The target is an endonuclease domain-containing protein.

Target sequence: MKNVKEVNRPKLKTIRRLLRNQPTPWEFKLWECLKERQIGGHKFRRQVSIHNYVVDFCCLELKLIIEVDGSGHLHHNQKKKDQNRTKDLEEWGYSIIRFFNNEIDENLNAVLERISLKCKELGLN

Starting binder sequence: QPEFEPLSLEEVEALLRAETTDREADEELARVADRQGYDYPFVAGQVEEMLALVGDLSVEEAAEIVARVLAQFPRELQKAAARRLAALRRERQ

Backbone model:
Amino acid sequence: MKNVKEVNRPKLKTIRRLLRNQPTPWEFKLWECLKERQIGGHKFRRQVSIHNYVVDFCCLELKLIIEVDGSGHLHHNQKKKDQNRTKDLEEWGYSIIRFFNNEIDENLNAVLERISLKCKELGLN
Amino acid sequence: QPEFEPLSLEEVEALLRAETTDREADEELARVADRQGYDYPFVAGQVEEMLALVGDLSVEEAAEIVARVLAQFPRELQKAAARRLAALRRERQ
């Protein structure tokens, strides 16, 4: 292919990835409830790097990961990637709770209760 | 509407011309990230990726990309990240 335009694919891919890091409204809403040790005095951080993964929220003391999933419908390849990622994180000692956007919108108190109960469970160990 | 108000292009350009040392900018970035609840390695990594994208660009050309990427952060963290990027760009020159 003589006239293959070298699309600046690595830079464009990197730019798109970086721009996707904007917090969603649902991540922001949950963070407002997690920040400043509001849940059981536990410190949560956002955008936590664990090896080659970045997770939405993490309490490092408890090794508890919380993620907000924007889709109630998963593609096949996304489902496989999520399973491999989950397996890796769990092998490294982390516990993971995932919530969909609509759970954040429609049942935030239940979301926070689940997080609080998990924190208590992990803190007993 | 975005969760955080982005820095203006003029603000980013001014921050990219700042003359803090890399050490001072990095220490500030770490303090601001912690105060804002962000994990420092993630924020530092974003700065390094921006450097790879815009390190050879003029300040004016870089500012548009940098402002868009930094809008993911609260404004105090946007400023600290831009200052760190400026210090790293200066070391390359």

All structures and outcomes here are computed rather than measured, so each verdict on binding is a prediction from a modeled interface.

## Mutant 1

What happens if the binder takes P41N, F42T and E49L, all in helix 3? The calculation strongly disfavors this mutant and finds no reliable pose. In the parent, Phe42 rests against target Asn21, Gln47 and Val54, Glu49 forms a salt bridge with target Arg17, and Pro41 only grazes target Ser49. Losing the ring and the charge probably matters most.

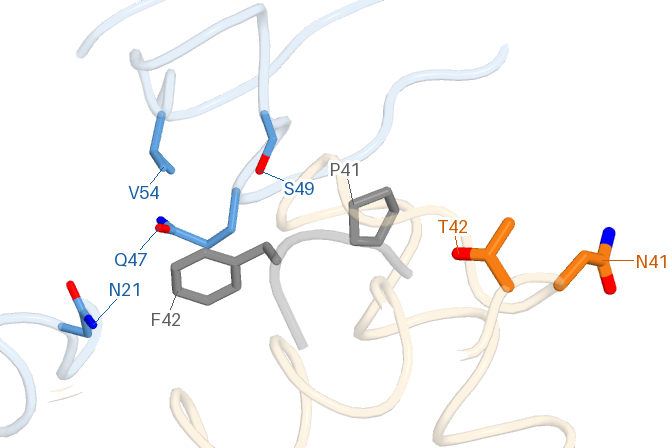
F42T and P41N on the parent's pose, with old side chains gray, new ones orange, and target Asn21, Gln47, Ser49 and Val54 blue. These views use one predicted model apiece and draw its polar contacts as dashes; a bond that most other predictions lack is treated as absent in the text.

## Mutant 2

Do D39E and E49D, which both preserve charge, make a difference? They are predicted to be highly deleterious, leaving the binder's placement uncertain. The parent's loop residue Asp39 hydrogen-bonds to the backbone of target Arg46 and Ser49, while Glu49 reaches target Arg17. Side-chain length seems to matter at one or both positions.

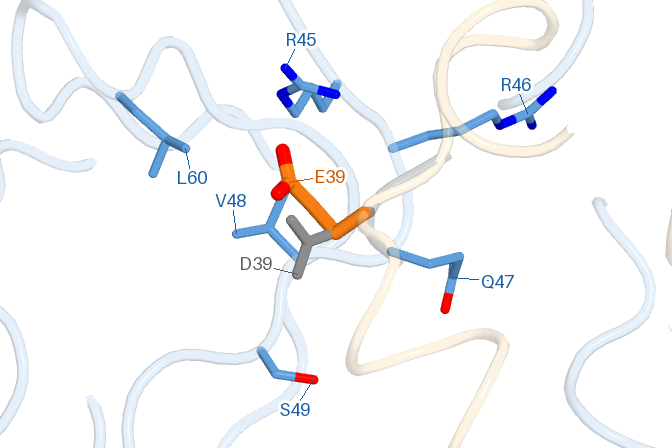
D39E on the parent's pose, beside target Arg45 through Ser49.

## Mutant 3

How do D34S, Y38N and F42Y fare? They are computed to be very unfavorable, and no dependable complex emerges. The binder gives up the helix 2 acid that pairs with target Arg45 and the loop ring lying against target Arg46 and Gln47. It also adds a hydroxyl to the packed Phe42 ring. Any of these could be responsible.

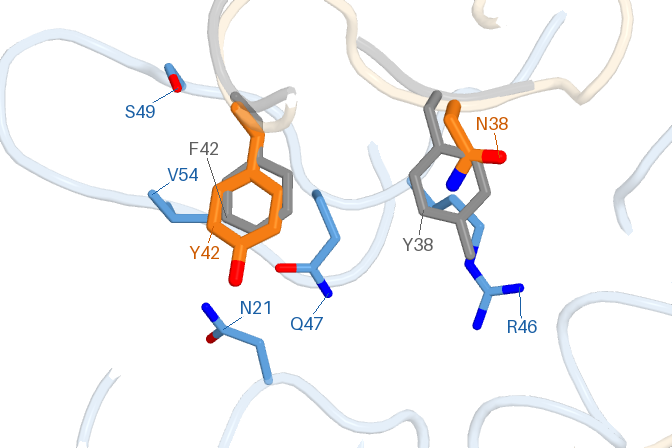
F42Y and Y38N on the parent's pose, near target Asn21, Arg46, Gln47 and Val54.

## Mutant 4

What about P2E, near the binder's N-terminus, with Q36Y in helix 2? The calculation favors this pair, and the mutant becomes the parent. Pro2 has no lasting contact, whereas Glu2 forms a salt bridge with target Arg46 and a hydrogen bond to Trp31, apparently at a tolerable cost from the target's nearby Glu32. Position 36 trades a faint touch on target Trp31 for a backbone hydrogen bond to Arg46, so either replacement may help.

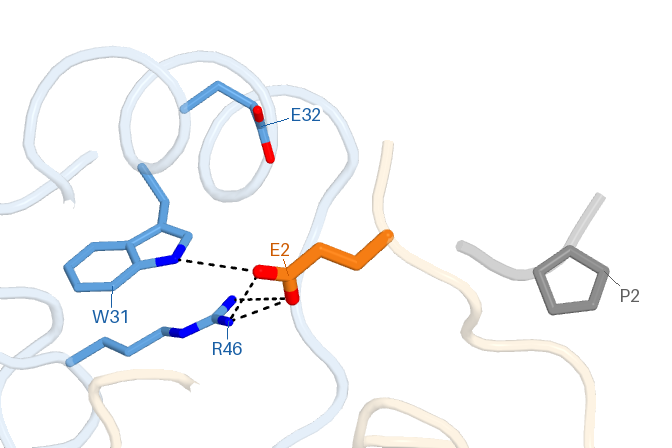
P2E with target Trp31, Glu32 and Arg46, the old binder laid onto the new pose.

## Mutant 5

What follows from F42H, L53K and V69I? The set is predicted to be severely deleterious, with no trustworthy pose. The parent's Leu53, in helix 3, lies against target Lys11, Thr14 and Ile15, and Val69, in helix 4, meets target Leu18. Lysine would bring like charge toward target Lys11, and histidine makes the binder's packed ring more polar; both are plausible costs.

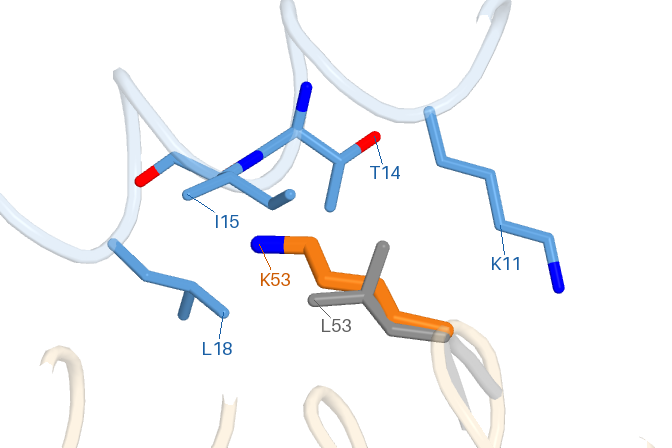
L53K on the parent's pose, among target Lys11, Thr14, Ile15 and Leu18.

## Mutant 6

And if V69I comes with Q1N instead? The result is predicted to be neutral, so the parent stays. Ile69 meets target Leu18 as valine does, and the binder's first residue loses only a glancing contact with target Phe28. This points to F42H or L53K as the previous mutant's trouble.

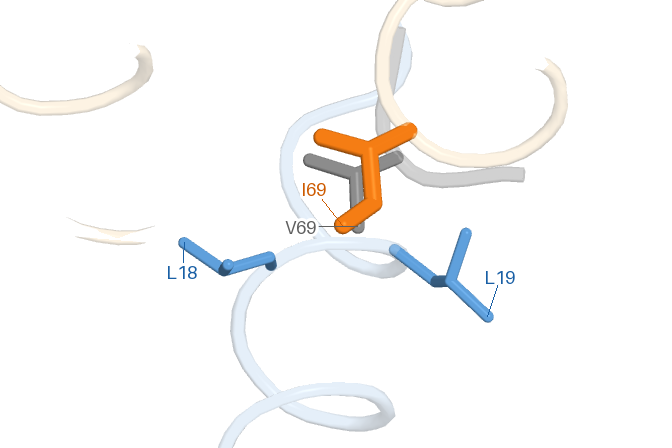
V69I beside target Leu18 and Leu19.

## Mutant 7

What does lengthening two acids, through D34E and D39E, do? It is computed to be highly unfavorable, and the pose becomes unreliable. In this parent, Asp34 pairs with target Lys43 and Asp39 with target Arg45. An extra methylene may misalign those salt bridges. Both mutants carrying D39E fare badly, though neither isolates it.

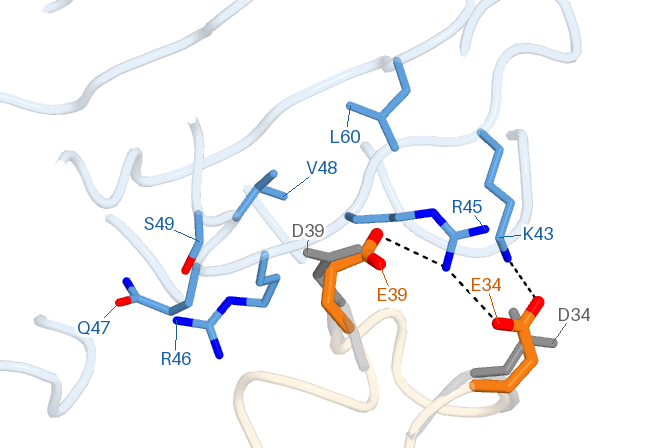
D39E and D34E with target Lys43 and Arg45 through Ser49.

## Mutant 8

What if D39T and E49Q remove two charges? The calculation heavily disfavors the pair. Binder Thr39 still touches target Arg45, and Gln49 still touches target Leu18, but both salt bridges vanish. So do position 39's hydrogen bonds to the target backbone and Phe42's contact with target Val54. Simple contact seems a poor substitute for these polar interactions.

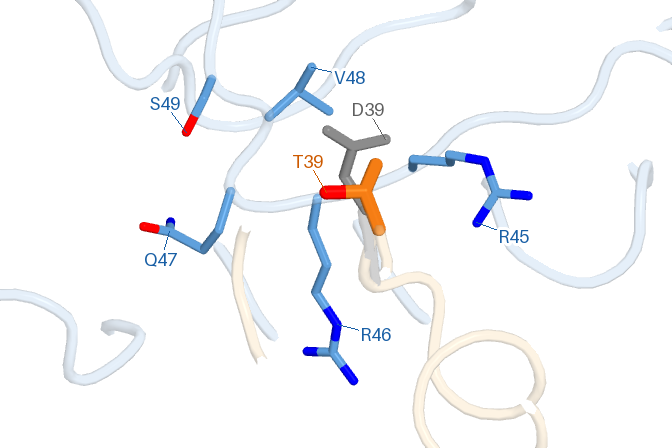
D39T alongside target Arg45 through Ser49.

## Mutant 9

How does the binder respond to F42L and E61A? The mutant is predicted to be strongly deleterious and cannot be placed with confidence. Glu61, in helix 4, hardly reaches target Lys5, so suspicion falls on the binder's Phe42. Leucine is also hydrophobic, but may not cover target Asn21, Gln47 and Val54 as a flat ring does.

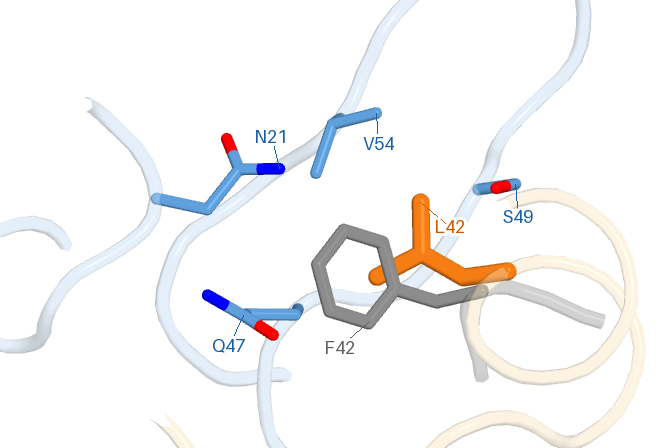
F42L with target Asn21, Gln47, Ser49 and Val54.

## Mutant 10

What comes of two larger loop residues, from Q1R and L57Y? They are predicted to be neutral and are not kept. Binder Arg1 finds no steady partner, and Tyr57 merely brushes target Asn8. The residues they replace also make little contact, which probably explains the indifference.

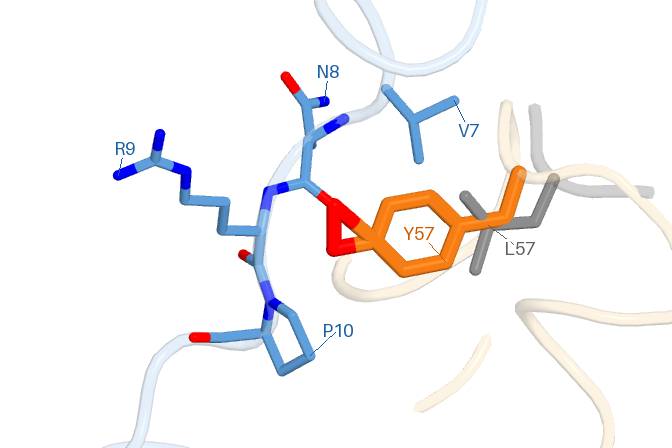
L57Y near target Val7 through Pro10.

## Mutant 11

Where do the loop replacements Y38Q and Q72L lead? They are disfavored by the calculation. Binder Gln38 hydrogen-bonds to target Gln47 but lacks tyrosine's packing, and binder Tyr36 loses its bond to target Arg46. Leu72 holds on to target Gln22 while shifting from Asn21 to Pro23. New contacts elsewhere, including binder Ala71's backbone bond to target Gln22, apparently fail to compensate.

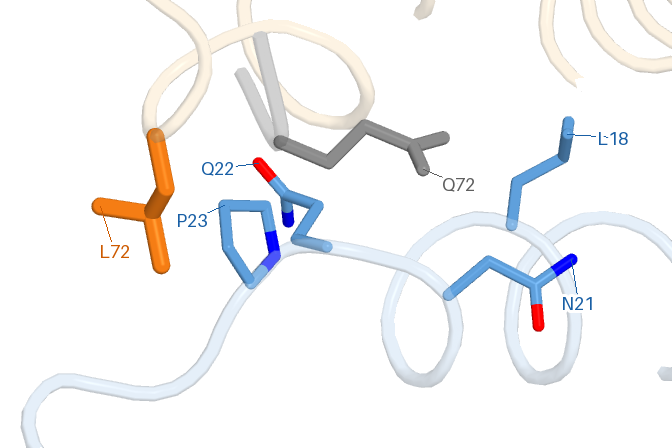
Q72L with target Leu18, Asn21, Gln22 and Pro23.

## Mutant 12

What is the effect of turning two acids into amides, with E2N and D34N? It is computed to be very unfavorable. Binder Asn2 lets go of target Trp31 and Arg46, and Asn34 only skims target Lys43 and Arg45. Two salt bridges disappear, suggesting that this basic patch needs negative partners.

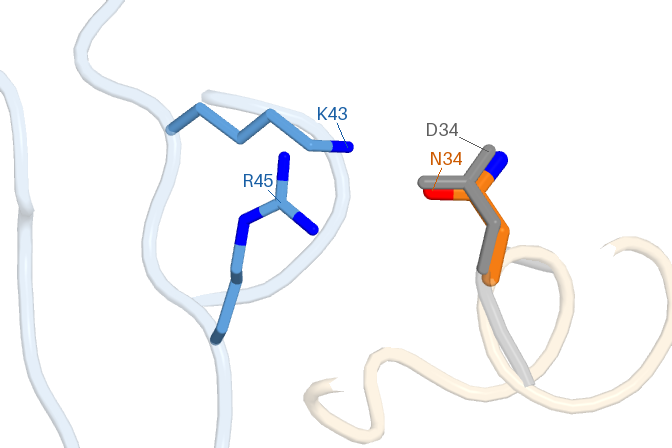
D34N beside target Lys43 and Arg45.

## Mutant 13

How do G37M and A71H compare with the parent? They are strongly disfavored, and the calculation settles on no convincing pose. The binder's loop residue Gly37 bonds backbone to backbone with target Arg46, while Ala71, in helix 4, scarcely meets target Gln22. A side chain at 37 might strain the loop, though histidine could also contribute.

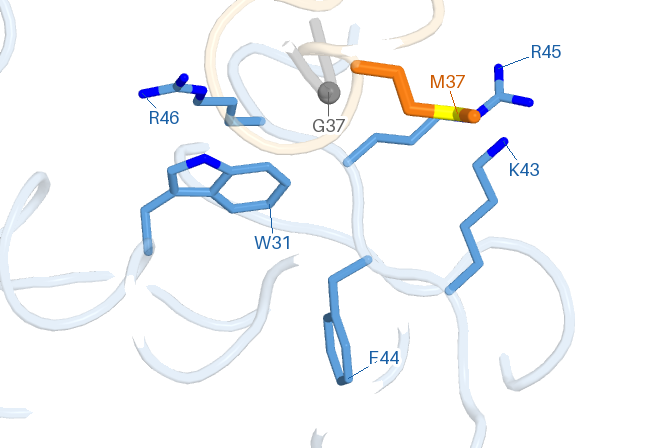
G37M on the parent's pose, near target Trp31 and Lys43 through Arg46.

## Mutant 14

What should we expect from L53V, R68L and F73R? The trio is predicted to be beneficial and gives the new parent. Where the binder's Phe73 has no stable contact, Arg73 reaches from its loop to target Pro23 and hydrogen-bonds to target Gln47 and the Asn21 backbone. Arginine's long, donor-rich side chain suits these acceptors.

Binder Val53 and Leu68 preserve the earlier packing and add backbone hydrogen bonds to target Lys11 and Gln22, respectively. The binder's Gln46 and Met50 also settle against target Leu18. With gains so widespread, no single replacement can claim the credit.

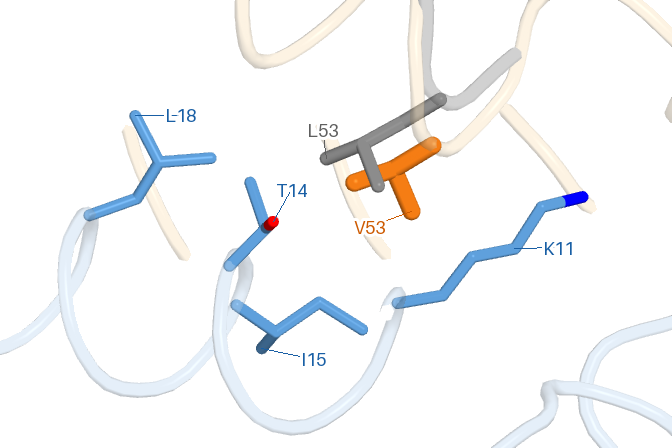
L53V among target Lys11, Thr14, Ile15 and Leu18.

## Mutant 15

Which way do G37N, A52R and R73K move the prediction? They are computed to be highly unfavorable. Binder Lys73 keeps the charge but loses arginine's hydrogen bonds, a likely cost. Asn37 retains the backbone bond to target Arg46 and adds contact with Trp31, while Arg52, like alanine, just grazes target Lys11. Packing also thins at binder Phe42, Glu49 and Met50.

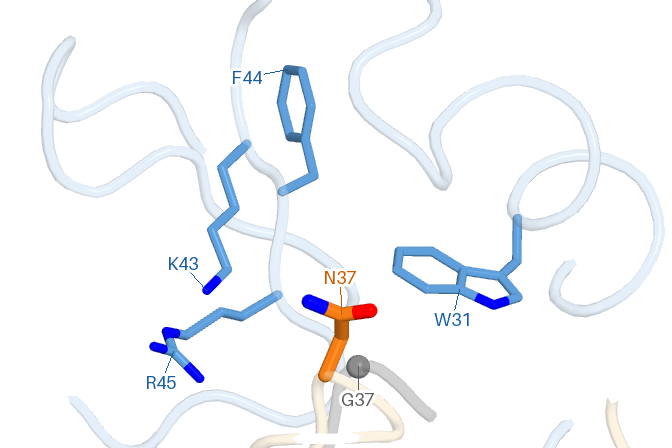
G37N with target Trp31, Lys43, Phe44 and Arg45.

## Mutant 16

What about F4I in the binder's first loop, with Y40P at the start of helix 3? The calculation favors this mutant, which becomes the parent. Ile4 loses phenylalanine's contact with target Phe28, and Pro40 only brushes target Arg45, so direct contacts do not explain the gain. Binder Asp39 does regain its salt bridge with target Arg45, perhaps because proline steadies the adjoining loop.

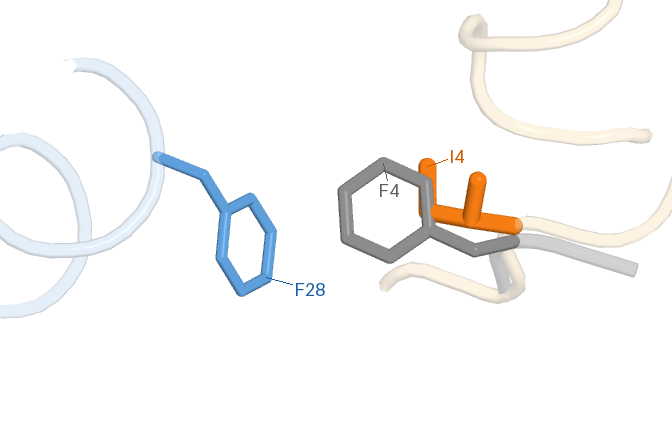
F4I near target Phe28.

## Mutant 17

What do E49Y, D56E and Q72I bring? They are predicted to be strongly deleterious. Binder Tyr49 lies along target Thr14, Arg17 and Leu18, but offers Arg17 a hydrogen bond in place of a salt bridge. In the binder's loops, Glu56 loses aspartate's salt bridge to target Lys11, and Ile72 gains target Phe28 but drops a backbone bond to Gln22. The added packing seems not to repay the polar losses.

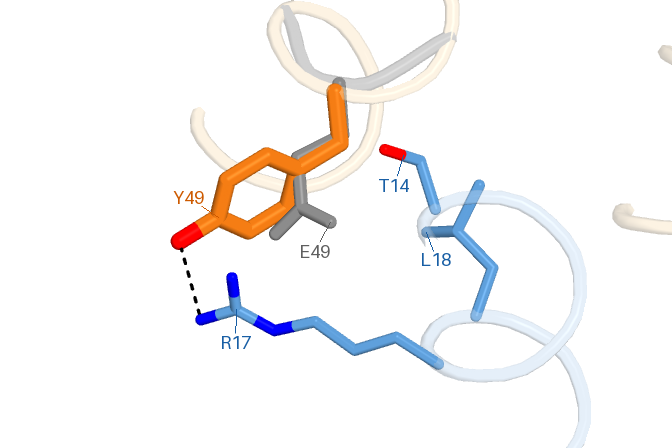
E49Y with target Thr14, Arg17 and Leu18.

## What the target asks of a binder

The best design is mutant 16, carrying P2E, F4I, Q36Y, Y40P, L53V, R68L and F73R. The calculation strongly favors it over the start and models its interface with confidence.

Final binder sequence: QEEIEPLSLEEVEALLRAETTDREADEELARVADRYGYDPPFVAGQVEEMLAVVGDLSVEEAAEIVALVLAQRPRELQKAAARRLAALRRERQ

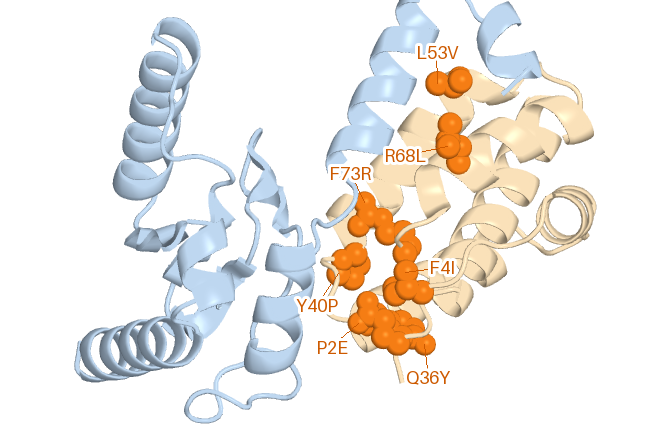
The final complex, with the target pale blue, the binder pale orange, and side chains that differ from the start as orange spheres.

The predictions favor acids facing the target's basic residues: binder Glu2, Asp34 and Asp39 at target Lys43, Arg45 and Arg46, Glu49 at target Arg17, and Asp56 at target Lys11. They also favor a Gly37, Tyr38, Asp39 loop bonded to the target backbone, with the binder's Phe42 ring packed nearby.

Along the target helix from Lys11 to Leu19, the preferred binder presents aliphatic side chains at 50, 53, 65, 68 and 69. Its Gln72 and Arg73 add hydrogen bonds around target Asn21, Gln22 and Gln47.

The calculation argues against resizing or neutralizing the acids at binder positions 34, 39 and 49, replacing Gly37, Tyr38 or Phe42, and placing lysine at 53 or 73. Because every mutant combines replacements, these preferences remain inferences, best supported at positions where several different replacements accompany the same predicted loss.